Side-chain replacements in an antibody Fv modelled against the fucose operon protein FucU

The surface covered by the binder comprised one face of a helix, together with neighbouring loops and strand residues, on the fucose operon FucU protein from Pseudomonadota. All structures and effects described here were computed, and none was determined by experiment.

Target sequence: MLRNIDPLLGPELLSVLRAMGHGEDIAIVDRNYPAMSAGPQLIRQDAADGPRVLDAILSVLPLDKGAQTVTRMEVRDKPAEILPVMSDFISVAKAHAPHLEVDSLPPTEFKERASKAVAIVVTGETRVYGNMLIRKGTLPV

Starting Fv: VH: QVQLVQSGAEVKKPGASVKVSCKAFGYTFTDSLIHWVRQAPGQGLEWVGWIVPKSGDTNYAQKFQGRVTMTRDTSISTAYMELSRLRSDDTAVYYCARRSVNNVWFDIWGQGTMVTVSS VL: DIQMTQSPSSVSASVGDRVTIACRASESITLVLNWYQQRPGKAPQLLIYAAKALESGVPSRFSGSGSGTDFTLTINSLQPEDFATYYCQQQKTSRSTFGGGTKLEIK

Predicted complex (target, then binder):
């Protein structure tokens, strides 16, 4: 345990978050996401849902500025549909970064971008489309 | 500069229908949703439903299912709400409100349209 | 549908007072709670989203707090323009619901 570090941030996840460069992505995905075949390093957080893991990550990870900084997966063929899991993700992101625009991608494009992430965090999230991409920024000097 | 402008007040008799329009200015109409909310005189806000301008998809509150139809014309950036078989308790101000696709709040509201149903 | 309950239904207060308005959801809505201000004869306006984030241009005397089922809007040092009706709203689901409103009146 570390002072001022969310207990969900284990050594493997902390190592990735610290090593990420400006503009690199990390994905947070539900338990059914095809993470094993996606390519990036797989990190498991089976005991927590997606929004809880997002909250933990954003407690230490600075966000990039501009488009595609926080990106949800769209419901197939229904880009305007907001499911409860997406509402939770959006509210957590906005609580950490009130001025941030949340973006979305169709499932195919989301998976393509997630395949280039530095890691995929598989959560215990049971709700479908419980997937989010996060882009690291910089801290103010 | 972003705004929603609604059609004028309507007076209707019970059993008639009313169609309220909501024209969008200053943003790309198909990048957001339009929600409809009504407010009876002296009462609170009541959600009626939403439409996705891009696809035409709708979702209606159970209370209005079967009596409300929401449509849009993307060529003129305008959403419509039609309420049929009007009764006196449908008397209210009807608002349209914008929700950005990736937000979960209404950031822009129209000025409201008073619909009065009286015999 | 998720029921939203506001209290009190009305409150009388003086300029300079601190007022607290409560909102309760029938089930957890996490942080997906918004606050709107409606002045007489006007459309509602967004004040607070995500339970505590202030909309652009909203004075810092407004604050929101809470998560899960219990939420609070606080107005510190009331100003004459703050006498209005306040509504909470959940948008956790696509089928939005509103609280019954709290009318804030000058004493």
């Amino acid at each position: 345990m570390l002072r001022n570090i969310d207990p969900l941030l284990g050594p493997e996840l902390l190592s990735v978050l610290r090593a990420m460069g400006h503009g690199e992505d990390i994905a947070i995905v539900d338990r059914n996401y095809p993470a094993m075949s996606a390519g990036p390093q797989l990190i498991r957080q089976d005991a927590a849902d997606g929004p809880r893991v997002l909250d933990a990550i954003l407690s230490v990870l600075p966000l990039d500025k501009g488009a595609q900084t926080v990106t949800r997966m769209e419901v197939r063929d229904k880009p305007a549909e907001i499911l409860p899991v997406m509402s939770d993700f959006i509210s957590v992101a906005k609580a950490h970064a009130p001025h941030l625009e949340v973006d979305s991608l169709p499932p195919t494009e989301f998976k393509e971008r997630a395949s280039k992430a530095v890691a995929i965090v598989v959560t215990g999230e049971t709700r479908v489309y419980g997937n989010m991409l996060i882009r690291k920024g910089t801290l103010p000097v | 500069q972003v705004q929603l402008v609604q059609s004028g007040a309507e007076v209707k008799k019970p059993g008639a229908s009313v169609k309220v329009s909501c024209k969008a200015f200053g943003y790309t109409f198909t990048d957001s949703l339009i929600h409809w909310v009504r407010q009876a005189p002296g009462q609170g806000l009541e959600w009626v439903g939403w439409i996705v301008p891009k696809s035409g998809d709708t979702n209606y509150a159970q209370k209005f299912q079967g009596r409300v139809t929401m449509t849009r014309d993307t060529s003129i950036s305008t959403a419509y709400m039609e309420l049929s078989r009007l009764r006196s308790d449908d008397t209210a101000v009807y608002y349209c409100a914008r929700r950005s696709v990736n937000n979960v709040w209404f950031d822009i509201w129209g000025q409201g349209t008073m619909v009065t149903v009286s015999s | 549908d998720i029921q939203m309950t506001q209290s009190p239904s009305s409150v009388s207060a003086s300029v300079g007072d601190r007022v607290t308005i409560a909102c309760r959801a029938s089930e957890s809505i996490t942080l997906v709670l918004n606050w709107y201000q409606q002045r007489p004869g006007k459309a509602p306006q967004l004040l607070i989203y995500a339970a505590k984030a202030l909309e652009s241009g909203v004075p810092s005397r407004f604050s929101g707090s809470g998560s899960g089922t219990d939420f609070t809007l606080t107005i510190n040092s009331l100003q004459p323009e703050d006498f209005a009706t306040y509504y909470c709203q959940q948008q956790k689901t696509s089928r939005s619901t509103f609280g019954g409103g709290t009318k804030l009146e000058i004493k």

Binder residues are marked HC (heavy chain) or LC (light chain) and numbered sequentially along each chain, without an antibody numbering scheme. Each mutant was made from, and compared with, the best design up to that point, termed the template.

Following HC D57L, the complex was predicted to be less stable. The aspartate, in CDR-H2, had only grazed target K78, and the leucine mutant could not be placed on the target with confidence. Loss of a negative charge near the lysine may have mattered, but so faint a contact offered no firm explanation.

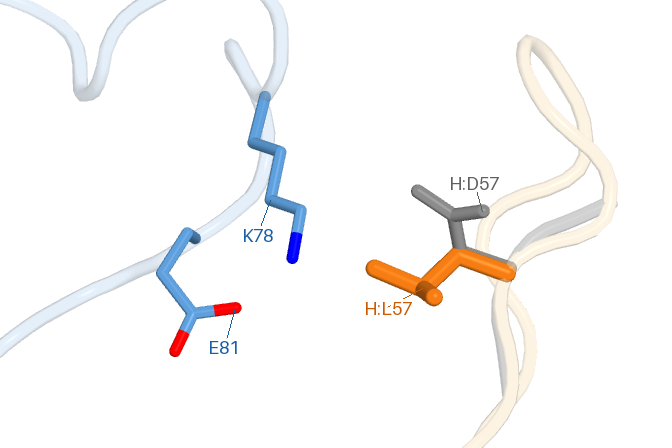
HC D57L laid onto the template's pose near target K78 and E81, with the old side chain in gray, the new one in orange and target residues in blue. Throughout, dashed lines are the polar contacts of just the one model drawn; the description keeps to bonds found in a majority of the models.

With HC R99S, the binder was expected to grip the target less well. This CDR-H3 arginine had formed a hydrogen bond to the backbone of target A80, in a loop. Serine is probably too short to span that distance, although the mutant's pose was too uncertain to confirm this.

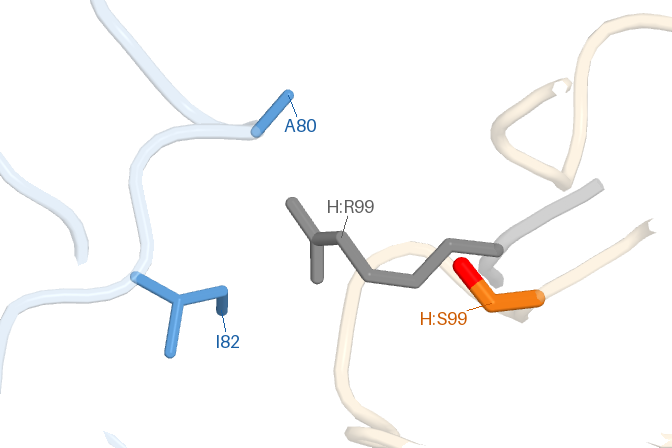
HC R99S beside target A80 and I82.

HC L33F was predicted to lower affinity. The CDR-H1 leucine had rested against target A80, and no reliable arrangement of the complex emerged with phenylalanine. Since both side chains are hydrophobic, the size and rigidity of the ring were plausible causes.

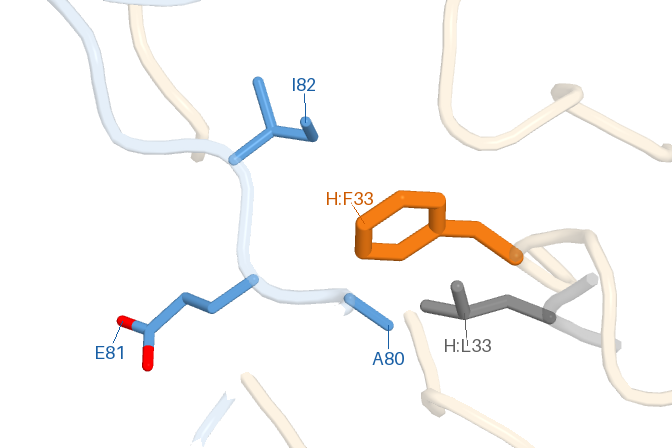
HC L33F with target A80, E81 and I82.

Adding LC A50Y made computed binding weaker, so the starting Fv remained the template. The methyl group of this CDR-L2 alanine had lain against target S91 on the helix. Such a close approach probably left little room for tyrosine, though the mutant gave no dependable model in which to check for a clash.

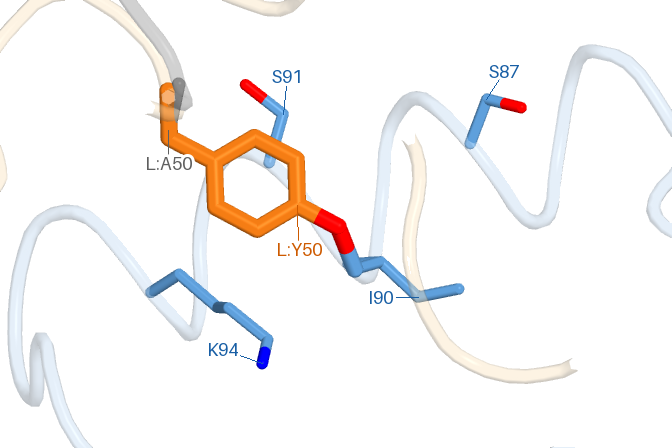
LC A50Y with target S87, I90, S91 and K94.

With HC N103D in place, predicted binding rose, and this mutant became the template. The CDR-H3 asparagine had made only marginal contact with target K94, whereas the aspartate formed a salt bridge with it. The two side chains are nearly identical in size and shape, which pointed to the added negative charge as the source of the gain.

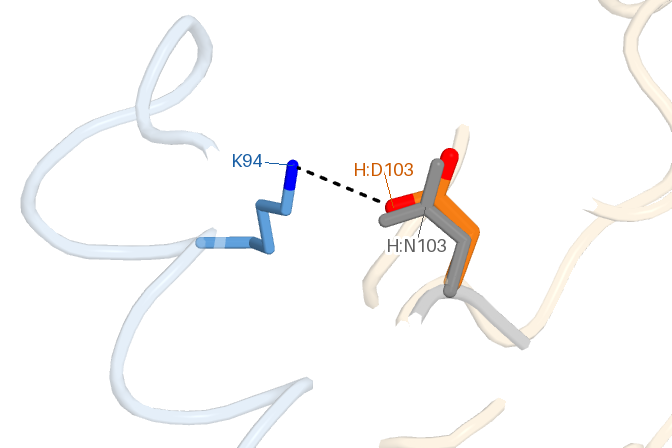
HC N103D beside target K94.

Following HC S100K, the modelled complex was far more stable, and the replacement was carried forward. The serine, also in CDR-H3, had made no consistent contact with the target, but the long, positively charged lysine reached target E101 and formed a salt bridge. At the same time, HC D103 lost its bridge to target K94 and lay near the like charge of target E101. The new pairing apparently outweighed both drawbacks.

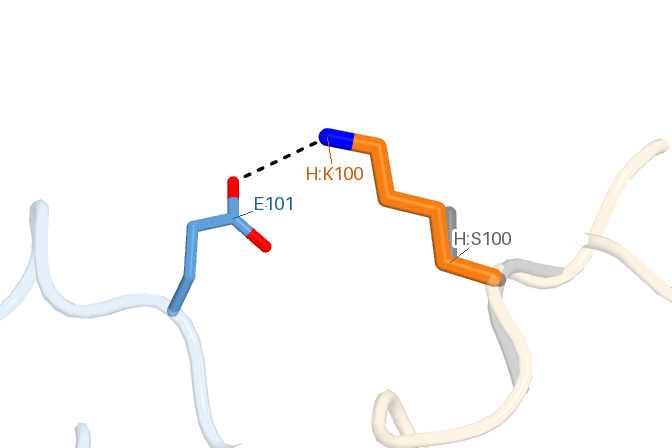
HC S100K beside target E101.

With HC W105Y, the binder was predicted to grip the target better, and the tyrosine was kept in the template. The CDR-H3 tryptophan had leaned on target I90 and K94. Tyrosine gave up the I90 contact but stayed against K94 and added a hydrogen bond to it, while the salt bridge from HC D103 to that lysine returned. The smaller ring may have left the charged pair more room to meet.

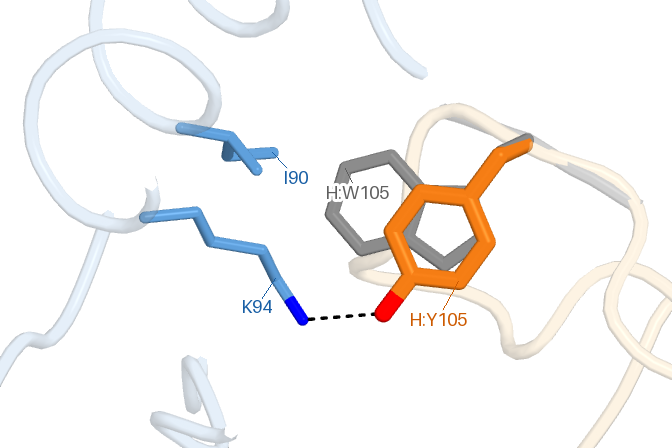
HC W105Y with target I90 and K94.

HC Y105I was expected to leave affinity about the same, and the template retained tyrosine. Isoleucine lost both the hydrogen bond and the packing against target K94 and found no lasting partner of its own. Elsewhere, LC L31 shifted from target V92 to S91. The tyrosine's direct contacts thus appeared dispensable, suggesting that its advantage over tryptophan had come largely from removing the bulky indole.

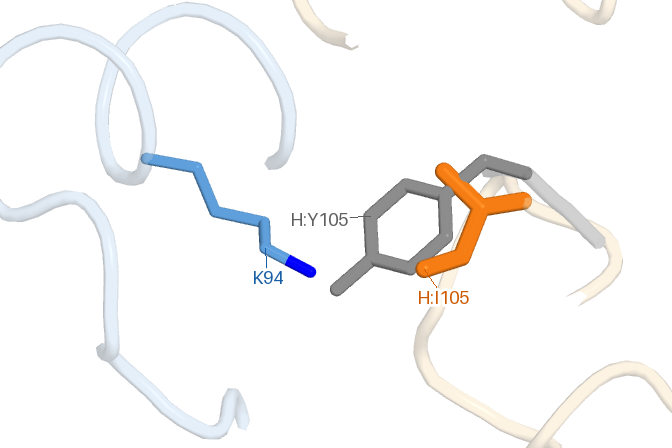
HC Y105I beside target K94.

Adding HC D103I weakened predicted binding. The salt bridge to target K94 disappeared, and the isoleucine merely brushed target I90. Aspartate had now outperformed both a neutral polar residue and a hydrophobic one, supporting the inference that this position depended on negative charge.

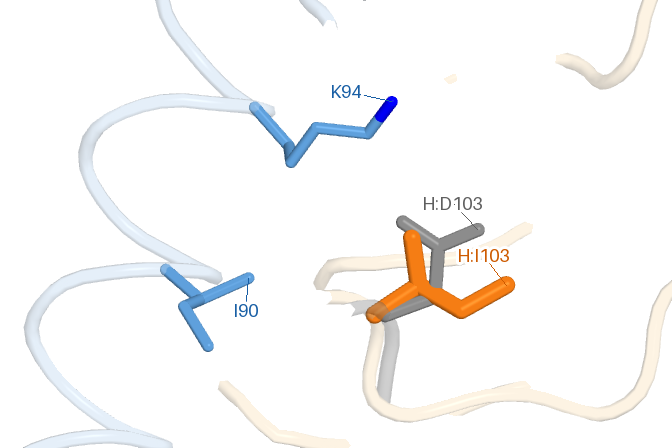
HC D103I with target I90 and K94.

With LC L31V in place, computed binding fell. The CDR-L1 leucine had packed against target V92, whereas the shorter valine met target S91 instead. A contact between two hydrophobic side chains was thereby exchanged for one with a small polar residue, which probably buried less nonpolar surface.

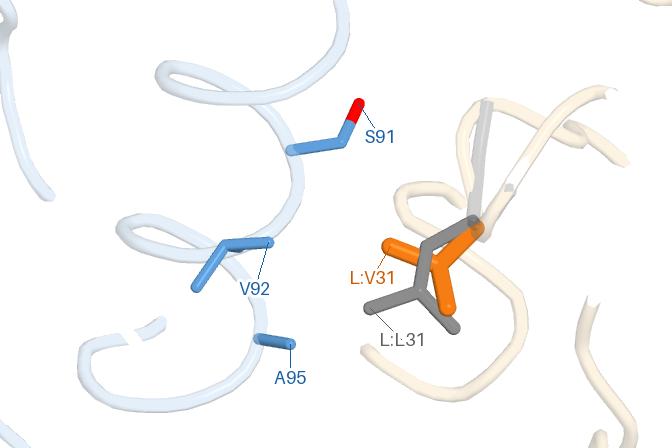
LC L31V with target S91, V92 and A95.

Following LC K92I, the complex was computed to be less stable. The CDR-L3 lysine had lain along target P84 and D88 and formed a salt bridge with D88, despite sitting near the positive charge of target R127. Isoleucine preserved the P84 contact and the hydrogen bond from the binder's backbone to target S87, but no longer engaged D88. Pairing with the aspartate seemed to be worth more than relief from the nearby arginine.

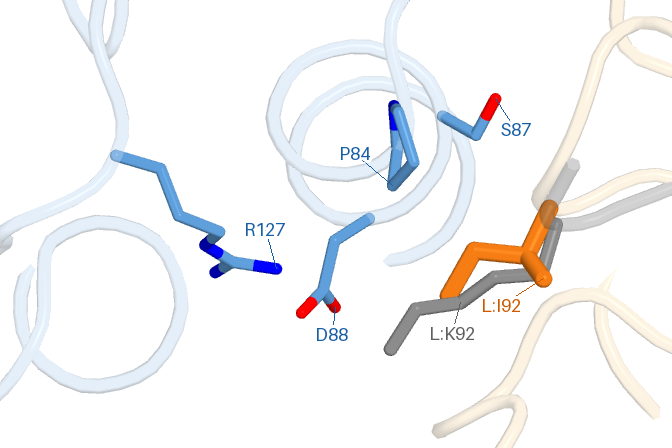
LC K92I with target P84, S87, D88 and R127.

With LC L54Y, the binder's modelled grip was about the same, and the replacement was not adopted. Leucine and tyrosine at this CDR-L2 position each made only glancing contact with target H99. The site appeared too peripheral for a larger side chain to matter.

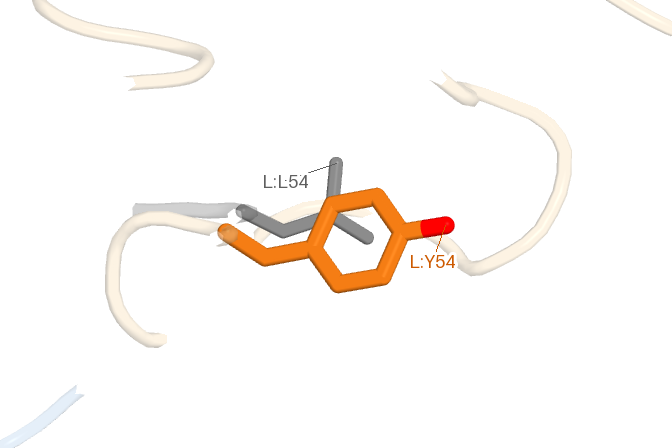
LC L54Y, with no target residue near enough to be drawn.

LC S56N was predicted to leave affinity essentially intact, and the template was unchanged. The CDR-L2 serine had scarcely reached target H99, while the asparagine formed a hydrogen bond with it. At the rim of an interface, such a bond often just replaces one to water, which could explain the lack of a clear benefit.

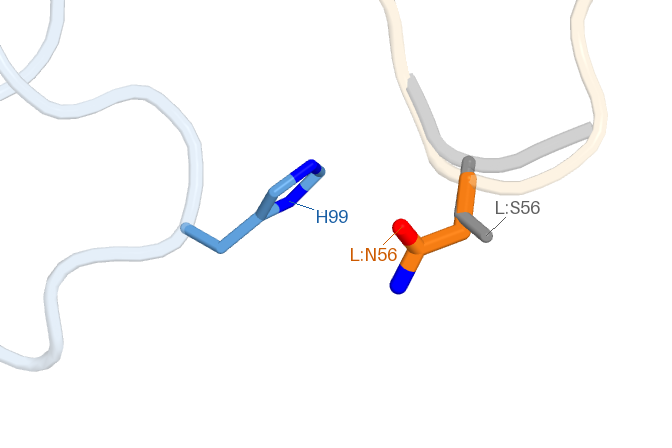
LC S56N beside target H99.

Adding HC N102Q was expected to make binding weaker. The CDR-H3 asparagine had formed hydrogen bonds to target R72 and to the backbone of target V102, and had also packed against that valine. Glutamine, longer by a methylene group, kept the R72 bond and the V102 packing, and gained a bond to target S104 and contact with target D103. It lost the backbone bond, however, suggesting that the precise fit of the shorter amide mattered more than the added contacts.

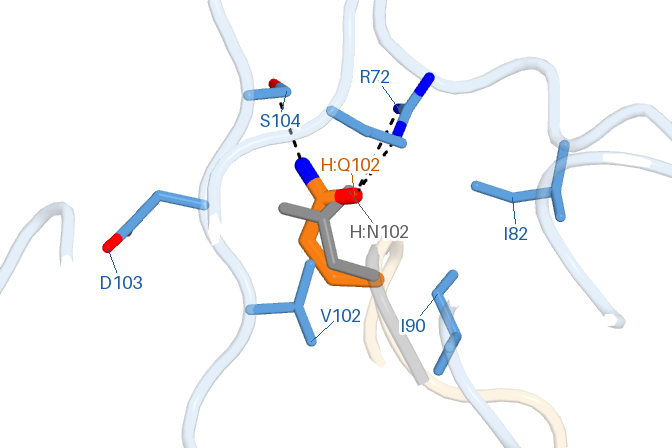
HC N102Q among target residues including R72, V102, D103 and S104.

With LC V32Q in place, predicted binding fell sharply. The CDR-L1 valine had sat against target S87. Glutamine maintained this contact and added hydrogen bonds to the backbone of target S87 and to target S91, while LC T93 came to rest on target P84. Packing was lost along the helix, however, between HC Y105 and target K94, LC L31 and target V92, and LC A50 and target S91. The longer polar side chain probably acted as a wedge, making its own bonds at the expense of the surrounding fit.

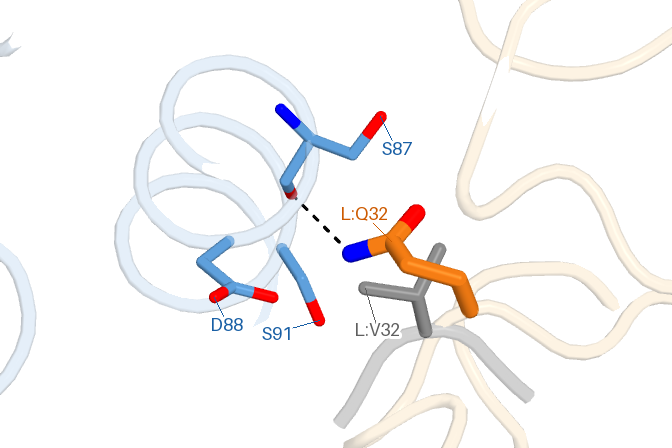
LC V32Q with target S87, D88 and S91.

The best design overall was HC S100K+N103D+W105Y, with all three replacements in CDR-H3 and the light chain unchanged. It was predicted to bind far better than the starting Fv, and its interface was modelled with confidence.

Final Fv: VH: QVQLVQSGAEVKKPGASVKVSCKAFGYTFTDSLIHWVRQAPGQGLEWVGWIVPKSGDTNYAQKFQGRVTMTRDTSISTAYMELSRLRSDDTAVYYCARRKVNDVYFDIWGQGTMVTVSS VL: DIQMTQSPSSVSASVGDRVTIACRASESITLVLNWYQQRPGKAPQLLIYAAKALESGVPSRFSGSGSGTDFTLTINSLQPEDFATYYCQQQKTSRSTFGGGTKLEIK

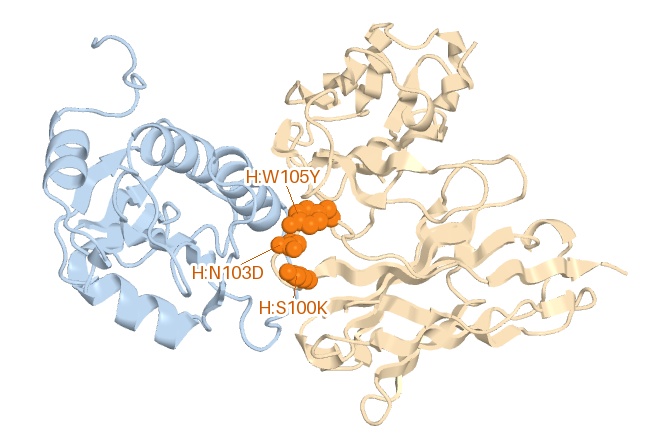
The whole final complex, with the target in pale blue, the binder in pale orange and the side chains of HC S100K+N103D+W105Y as orange spheres.

Taken together, the predictions favored a binder that met the target's exposed charges with opposite ones: lysine at HC 100 for target E101, aspartate at HC 103 for target K94, and lysine at LC 92 for target D88. At HC 102 they favored the short amide of asparagine, which engaged both target R72 and the backbone of target V102. Tyrosine was preferred to tryptophan at HC 105, where isoleucine served about as well as tyrosine.

Along the target helix, the models favored compact nonpolar residues, namely valine at LC 32 against target S87 and alanine at LC 50 against target S91, with leucine at LC 31 to reach target V92. HC V52, V101 and V104 and LC T30, Y49, A53 and Q91 completed the interface but were not varied. Near the target loop bearing K78 and A80, HC L33, D57 and R99 were each preferred to the one alternative tried, although none was among the final design's steady contacts. The predictions argued against removing the salt bridges, enlarging closely packed side chains, shortening LC L31, or gaining hydrogen bonds at the cost of packing, and they were largely indifferent to the rim replacements at LC 54 and 56.